Target, the HTH cro/C1-type domain-containing protein from Rhodobacterales: MKNAETSTNDKYPYAEIGRRLRVLRETTGMNKADYAAICGYNYTRYINWESGHRRMMPDDAIILCEKFGVTLDFIYRGIEAQLPHSLLIAMSSKPRDKATKMSNETPE

Starting nanobody, numbered sequentially along the chain: QVQLVESGGGLVQAGGSLRLSCAASGFTVSSFNMYWYRQAPGKEREWVAAILSYGGSAEYADSVKGRFTISRDNAKNTVYLQMNSLKPEDTAVYYCYVPLGRPYWGQGTQVTVSA

Predicted complex (target, then binder):
Amino acid sequence: MKNAETSTNDKYPYAEIGRRLRVLRETTGMNKADYAAICGYNYTRYINWESGHRRMMPDDAIILCEKFGVTLDFIYRGIEAQLPHSLLIAMSSKPRDKATKMSNETPE
Amino acid sequence: QVQLVESGGGLVQAGGSLRLSCAASGFTVSSFNMYWYRQAPGKEREWVAAILSYGGSAEYADSVKGRFTISRDNAKNTVYLQMNSLKPEDTAVYYCYVPLGRPYWGQGTQVTVSA
């Protein structure tokens, strides 16, 4: 019996958690260093969480819950149903919006 | 339509104070995280301060901590940046920022601090 899930265990086994952490940070517009600092995180630990190389532990995730109103279910499971509506709006920015010439960073 | 309009910039001597305003329309400032950024000539835009809607906390870049205070007035739908003990390195264009499915920036207000 082949099982496609068994081939996903590479250098970034927590990539989905990391992606949600990145999306949250990107709502602030902060780089990783400034963001880690306001959360009280060690910079190297934070970049490993955001990349998905390491899994963020619950005590560290609770800091984000207290600051931003995210939930552990969002961080670990990707469940958005319990997030504040304003946060859902803030995180709804799509990656391609950076290239669409809105009030973007790169006028073309 | 979302609009952010900064005001209150100007020329001030080192050690002086200014208060910047960011008047918002198209959304309620108390419901969203609101941010101040600044950009000096030839430098990248850098984060200065944030006021978070959840919990109401204010956060500051190390370079301005203790000198700047972010606040909001919900009746005027306006976010403020009180800047005290200004230094020449605070010279920049200051921008208000809100994330609403995409980044929204104001036009900016110039702050110039002379030695």

All structures and effects on binding here were computed predictions, not measurements.

## Variant 1: All three CDRs

Owing to F32Q+Y35N+L52V+L100M, the predicted complex was far weaker than that of the parent, the best design so far. No reliable binding mode emerged. The parent's Phe32 had rested on target Ser86 and Ile89, its Tyr35 on Thr28 and Met30, and its Leu52 on Lys67 and Phe68. Shrinking all three probably removed too much nonpolar surface.

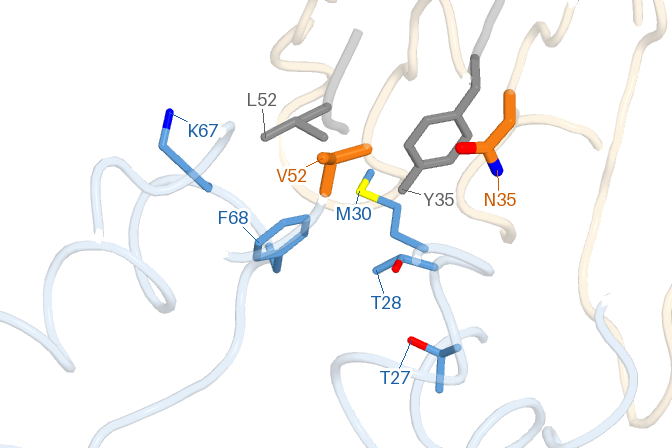
L52V and Y35N near target Thr28, Met30, Lys67 and Phe68, with old side chains gray, new ones orange and target residues blue. Here and below, any dashes link polar atoms that lie close in one sampled model; a bond that most other predictions lack is treated as absent in the text.

## Variant 2: CDR2 and position 104

Under A50M+Y54S+E59W+Y104T, predicted binding was worse. Binder Met50 reached target Phe68, but Ser54 gave up the tyrosine's packing on Glu66, Phe68 and Gly69. Trp59 lay against target Lys67 without the glutamate's salt bridge. The nanobody shifted and lost contacts elsewhere.

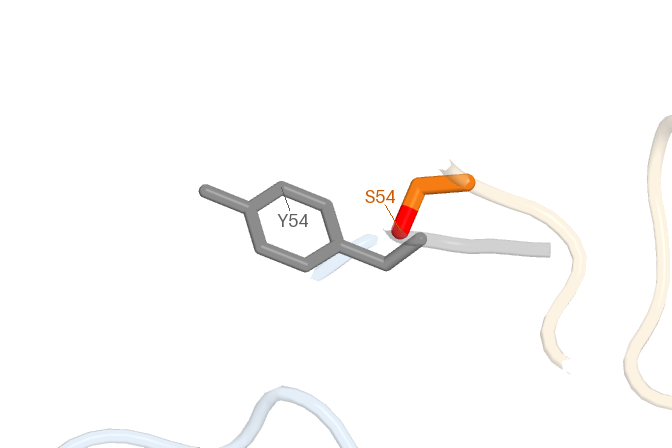
Y54S, with the old binder overlaid on the new pose and no target residue close enough to draw.

## Variant 3: Lysine at 54

The status of Y54K was a sharp fall in predicted affinity, with no credible pose. Although target Glu66 offered an opposite charge, a flexible lysine apparently could not replace the flat ring in CDR2.

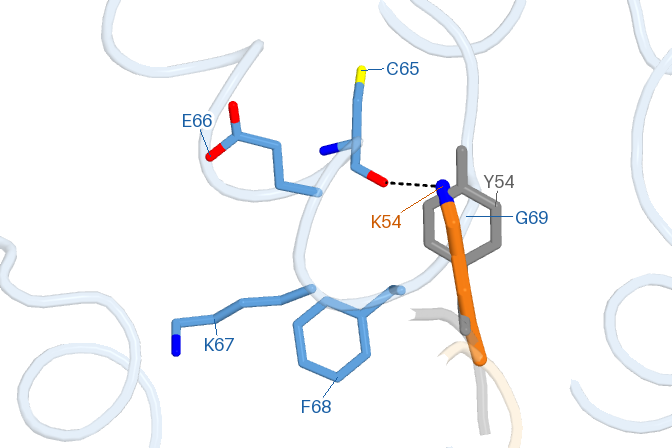
Y54K beside target Cys65 to Gly69.

## Variant 4: Histidine at 35

The change was Y35H, and the modelled hold on the target became much looser. Placement of the binder was uncertain. Histidine kept a ring in CDR1, but a smaller, more polar one, presumably ill suited to covering target Thr28 and Met30.

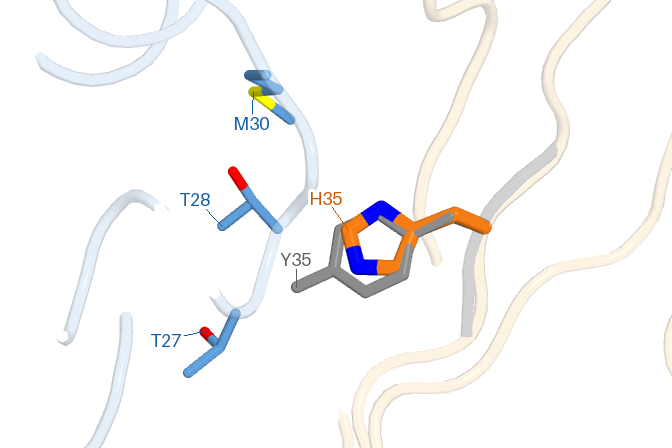
Y35H overlaid on the parent's pose, near target Thr27, Thr28 and Met30.

## Variant 5: Tyrosine at 32

In the F32Y variant, the predicted bond with the target was about as strong as in the parent. The CDR1 ring still met target Ser86, though no longer Ile89. The added hydroxyl seemed tolerated, but the parent was retained.

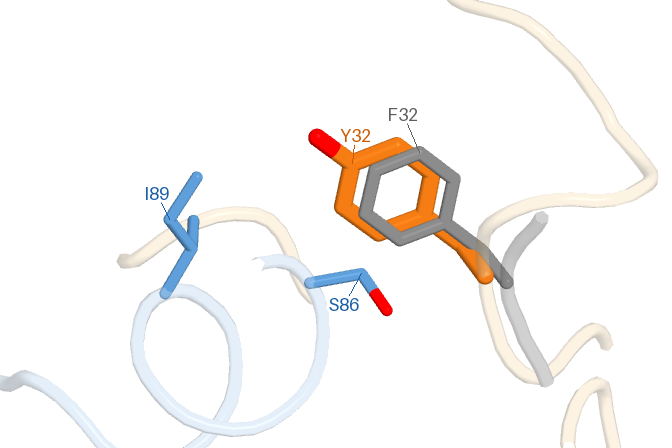
F32Y beside target Ser86 and Ile89.

## Variant 6: CDR1 and CDR3

Owing to F32Q+N33I+P99N+R102Y, the modelled complex weakened. Binder Gln32 only grazed target Ser86, where phenylalanine had packed. In CDR3, Asn99 kept proline's contacts with target Thr27 and Ala90, and Tyr102 reached Arg96. However, the binder moved, and its Tyr35, Trp47 and Leu52 each lost packing.

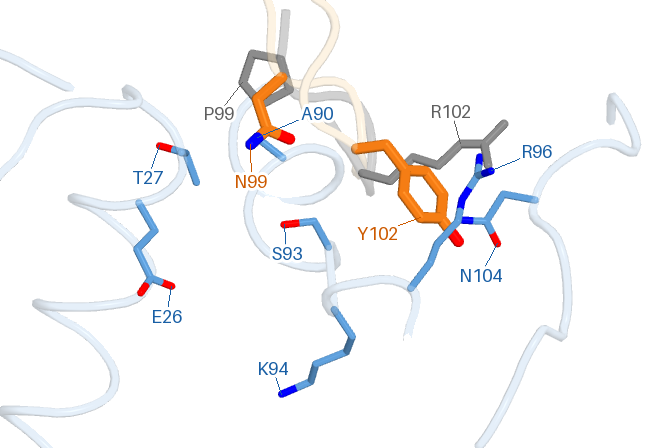
R102Y and P99N near target Thr27, Ala90 and Arg96.

## Variant 7: Three tyrosines and position 33

Under N33I+Y35Q+Y54H+Y104T, predicted binding was far worse, and no dependable pose remained. Binder positions 33 and 104 had been peripheral, whereas Tyr35 and Tyr54 had both packed against the target. Given the sensitivity of position 35, glutamine there may have been enough, leaving histidine at 54 unjudged.

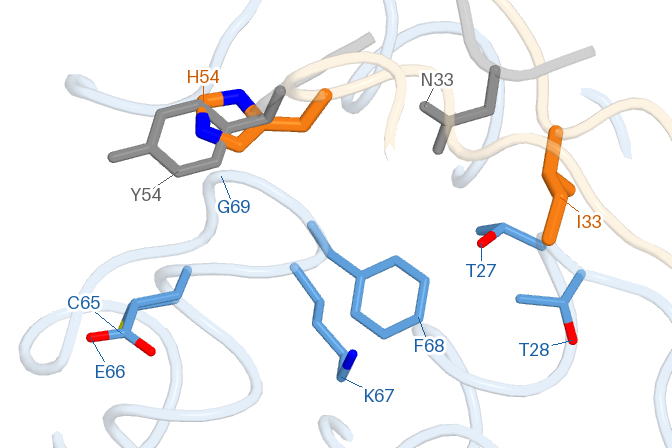
Y54H and N33I near target Thr27, Thr28 and Cys65 to Gly69.

## Variant 8: Alanine at 54

Y54A left predicted affinity greatly diminished, without a trustworthy complex. Cutting the side chain to a methyl group added no charge or bulk, which suggested that the tyrosine's cover of target Glu66, Phe68 and Gly69 itself mattered.

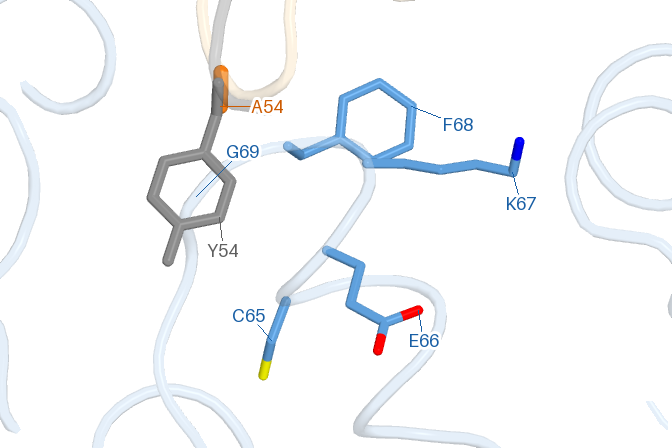
Y54A beside target Cys65 to Gly69.

## Variant 9: Arginine at 35

With the change Y35R, the computed grip was much looser. The binder found no well-defined position. Arginine had ample reach, but its charge was probably unwelcome against the uncharged target Thr28 and Met30.

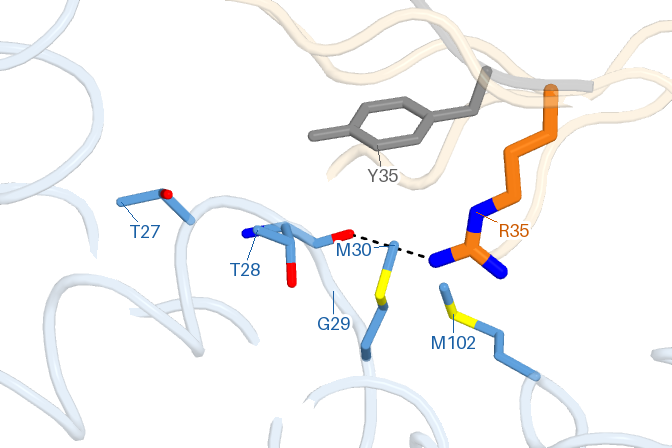
Y35R near target Thr27 to Met30 and Met102.

## Variant 10: The middle of CDR3

In the P99E+G101Y+R102N+P103Y variant, the predicted bond was far weaker than in the parent, and the pose was unresolved. Binder Pro99 had packed on target Thr27 and Ala90, while Gly101 had made a main-chain hydrogen bond with Ile89. Replacing the glycine and both prolines may have reshaped the loop.

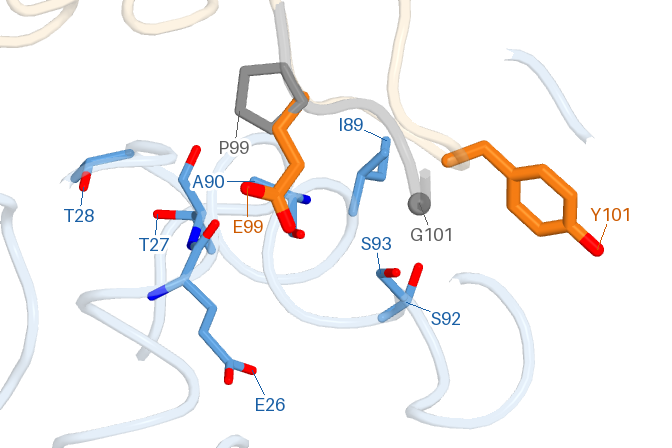
G101Y and P99E overlaid on the parent's pose, near target Thr27, Ile89 and Ala90.

## Variant 11: Asparagine at 54

Owing to Y54N, the predicted complex weakened greatly, with no convincing arrangement. A small, polar amide evidently could not supply the broad face that tyrosine had laid on target Glu66, Phe68 and Gly69.

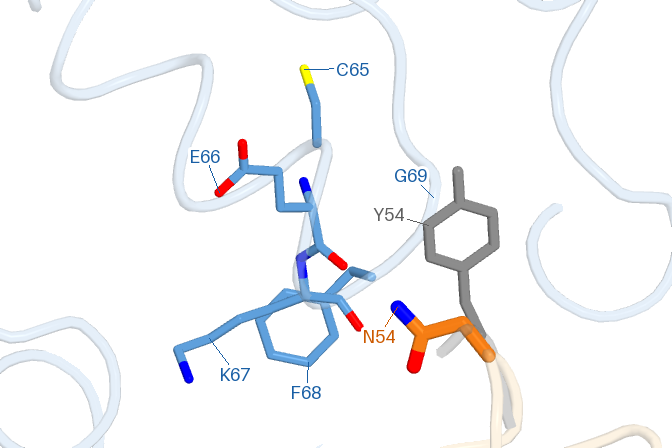
Y54N overlaid on the parent's pose, beside target Cys65 to Gly69.

## Variant 12: CDR1 and position 97

Under S31V+F32V+N33Q+Y97S, modelled binding was far worse, and no reliable pose was found. Binder Tyr97 had hydrogen-bonded to the backbone of target Thr27 and packed on Thr28, probably beyond a serine's reach. The Phe32 ring was removed too, so the cause could not be isolated.

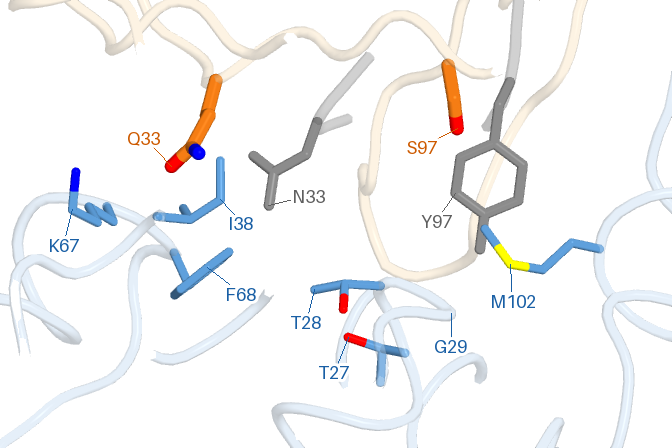
Y97S and N33Q near target Thr27 to Gly29, Lys67 and Phe68.

## Variant 13: Asparagine at 99

P99N improved predicted affinity over the parent and was carried forward. Like proline, Asn99 packed on target Thr27 and Ala90, so local contacts did not explain the gain. Elsewhere, binder Arg45 and Tyr95 newly met target Met102. The mutation's benefit had apparently been masked in variant 6.

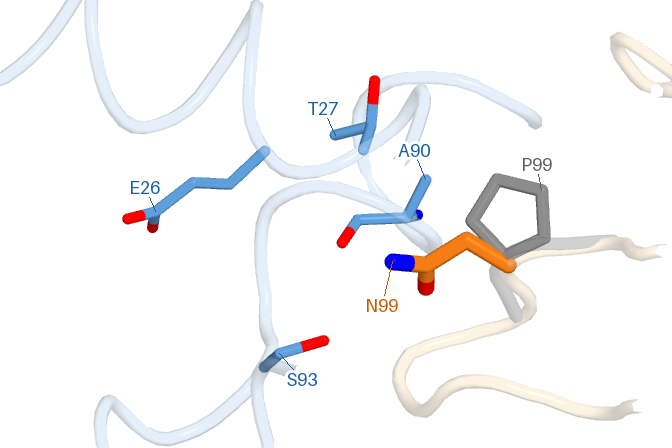
P99N near target Glu26, Thr27, Ala90 and Ser93.

## Variant 14: Positions 52, 54, 97 and 99

The change was L52E+Y54I+Y97F+N99G, and the predicted hold was much looser, with no credible pose. The binder gained a charge beside target Phe68 and lost its ring at 54, its hydroxyl at 97 and its side chain at 99. Any of these could have contributed.

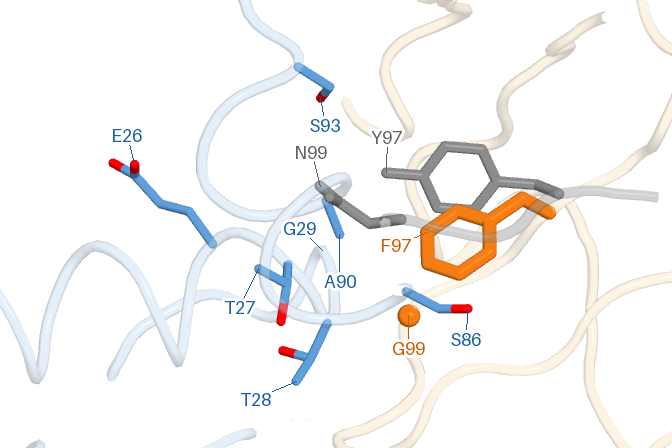
Y97F and N99G near target Thr27, Thr28 and Ala90.

## Variant 15: Positions 32, 55, 100 and 103

In the F32Y+G55S+L100I+P103K variant, the predicted bond was stronger, and this design became the parent. Where glycine had made no lasting contact, binder Ser55 packed on target Lys67 and hydrogen-bonded to its backbone. Tyr32 rested on target Ser86, while Ile100 and Lys103 only brushed the surface. The contacts with target Met102 and the hydrogen bond from binder Tyr97 disappeared. Ser55 was a plausible, though untested, source of the gain.

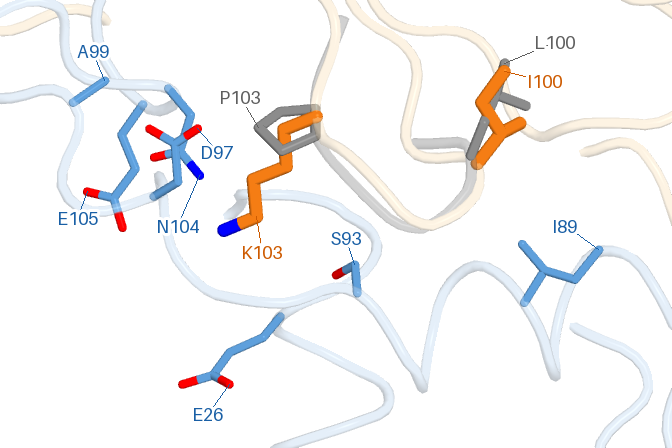
P103K and L100I near target Glu26, Ile89, Ser93, Asn104 and Glu105.

## Variant 16: Positions 53, 54, 101 and 102

Owing to S53V+Y54H+G101S+R102E, the modelled complex strengthened, and all four mutations were kept. Binder His54 preserved a flat ring over target Glu66, Phe68 and Gly69 and also met Lys67, while Val53 made no persistent contact.

In CDR3, glycine had by then only skimmed the target, but Ser101 formed a main-chain hydrogen bond with target Lys94. Glu102 replaced a barely engaged arginine and formed a salt bridge with target Arg96. Binder Asn99 also gained a hydrogen bond to the backbone of target Thr27. Charge complementarity probably helped, although no mutation was tested alone.

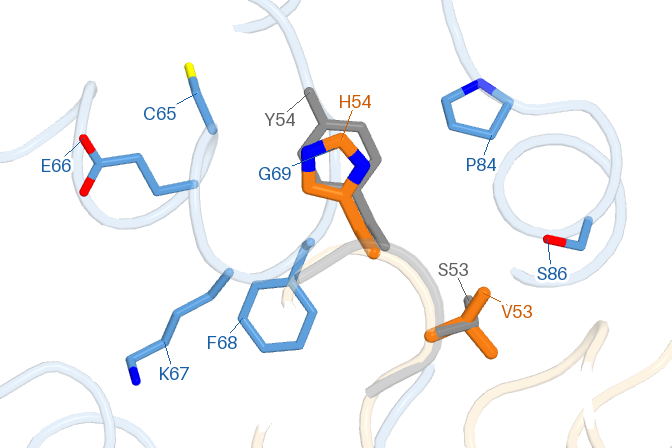
Y54H and S53V near target Cys65 to Gly69, Pro84 and Ser86.

## Variant 17: Positions 52, 55, 102 and 104

Under L52T+S55Q+E102D+Y104D, predicted binding was far worse, leaving the pose undetermined. Binder Glu102 and Tyr104 had both packed on target Arg96, and shorter aspartates may have lacked the reach and surface despite their suitable charge. The CDR2 mutations also altered residues that had rested on target Phe68 and Lys67.

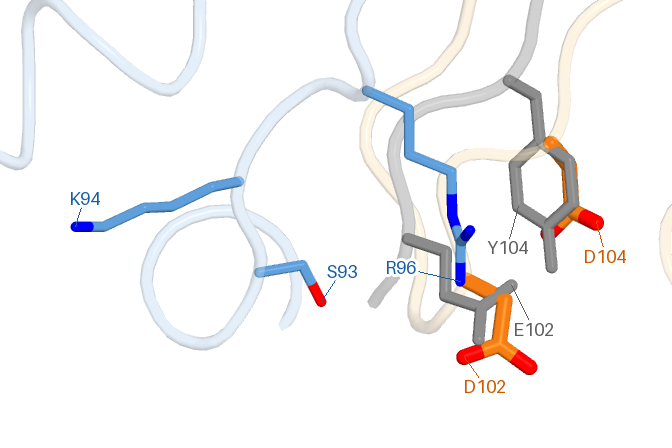
E102D and Y104D near target Ser93, Lys94 and Arg96.

## Variant 18: Position 54 and CDR3

H54A+N99F+E102Q+K103G sharply diminished predicted affinity. Binder Ala54 retained only target Phe68, and neutral Gln102 lost the salt bridge to Arg96. Phe99 packed on target Thr27, Ala90 and Pro95 but could not reproduce asparagine's hydrogen bonds to Thr27, Ala90 and Ser93. The binder shifted, and its new contacts evidently did not compensate.

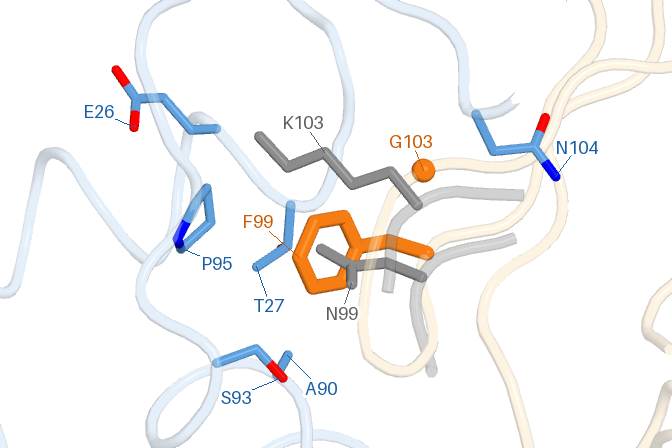
N99F and K103G near target Thr27, Ala90, Pro95 and Asn104.

## Variant 19: Along CDR3

With the change Y97L+N99Q+S101T+Y104K, the expected hold was much looser. Binder Gln99 kept an amide but not the hydrogen bonds, suggesting that length mattered. Thr101 lost the main-chain bond to target Lys94, and Lys104 left Arg96, possibly through charge repulsion. The pose moved, and the salt bridge from binder Glu102 broke.

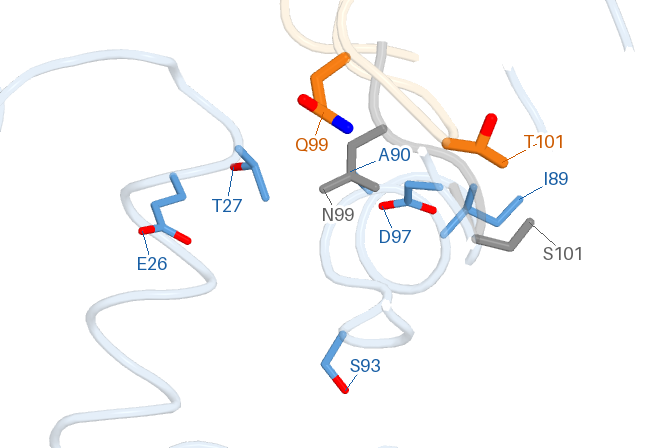
N99Q and S101T near target Thr27, Ile89, Ala90 and Ser93.

## What the target favored

Variant 16 was the best overall, with a confidently modelled interface and far better predicted binding than the start. It carried F32Y+S53V+Y54H+G55S+P99N+L100I+G101S+R102E+P103K.

Final sequence: QVQLVESGGGLVQAGGSLRLSCAASGFTVSSYNMYWYRQAPGKEREWVAAILVHSGSAEYADSVKGRFTISRDNAKNTVYLQMNSLKPEDTAVYYCYVNISEKYWGQGTQVTVSA

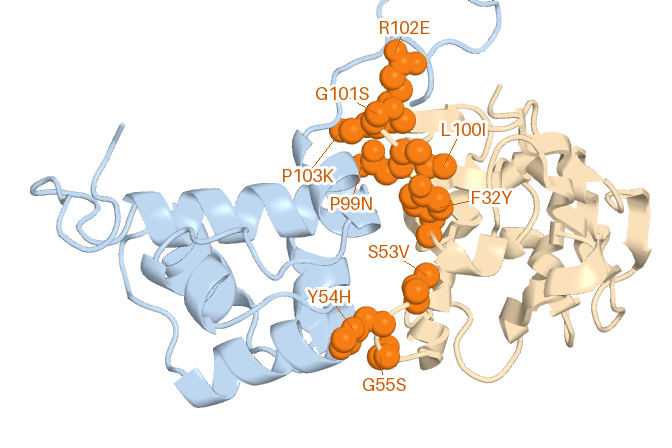
The final complex, with the target pale blue, the binder pale orange and side chains differing from the start as orange spheres.

The predictions favored aromatic cover for the target's Thr28 to Met30 segment. Binder Tyr35 packed there, flanked in the framework by Tyr37, which hydrogen-bonded to the target backbone, and Trp47, which lay on Met30, Asp34 and Ile38. Over target Glu66 to Gly69, they favored tyrosine or histidine at binder position 54, supported by nonpolar Leu52, small Ser55 and acidic Glu59 paired with target Lys67. Either phenylalanine or tyrosine served at binder position 32, against target Ser86 and Ile89.

In CDR3, they favored a short amide at 99, a backbone at 101 able to pair with target Lys94, and Glu102 and Tyr104 against target Arg96. The evidence for 101, 102 and 104 came only from combined mutations. The clearest changes to avoid were replacing binder Tyr35 with a smaller or charged residue and removing the aromatic ring at 54.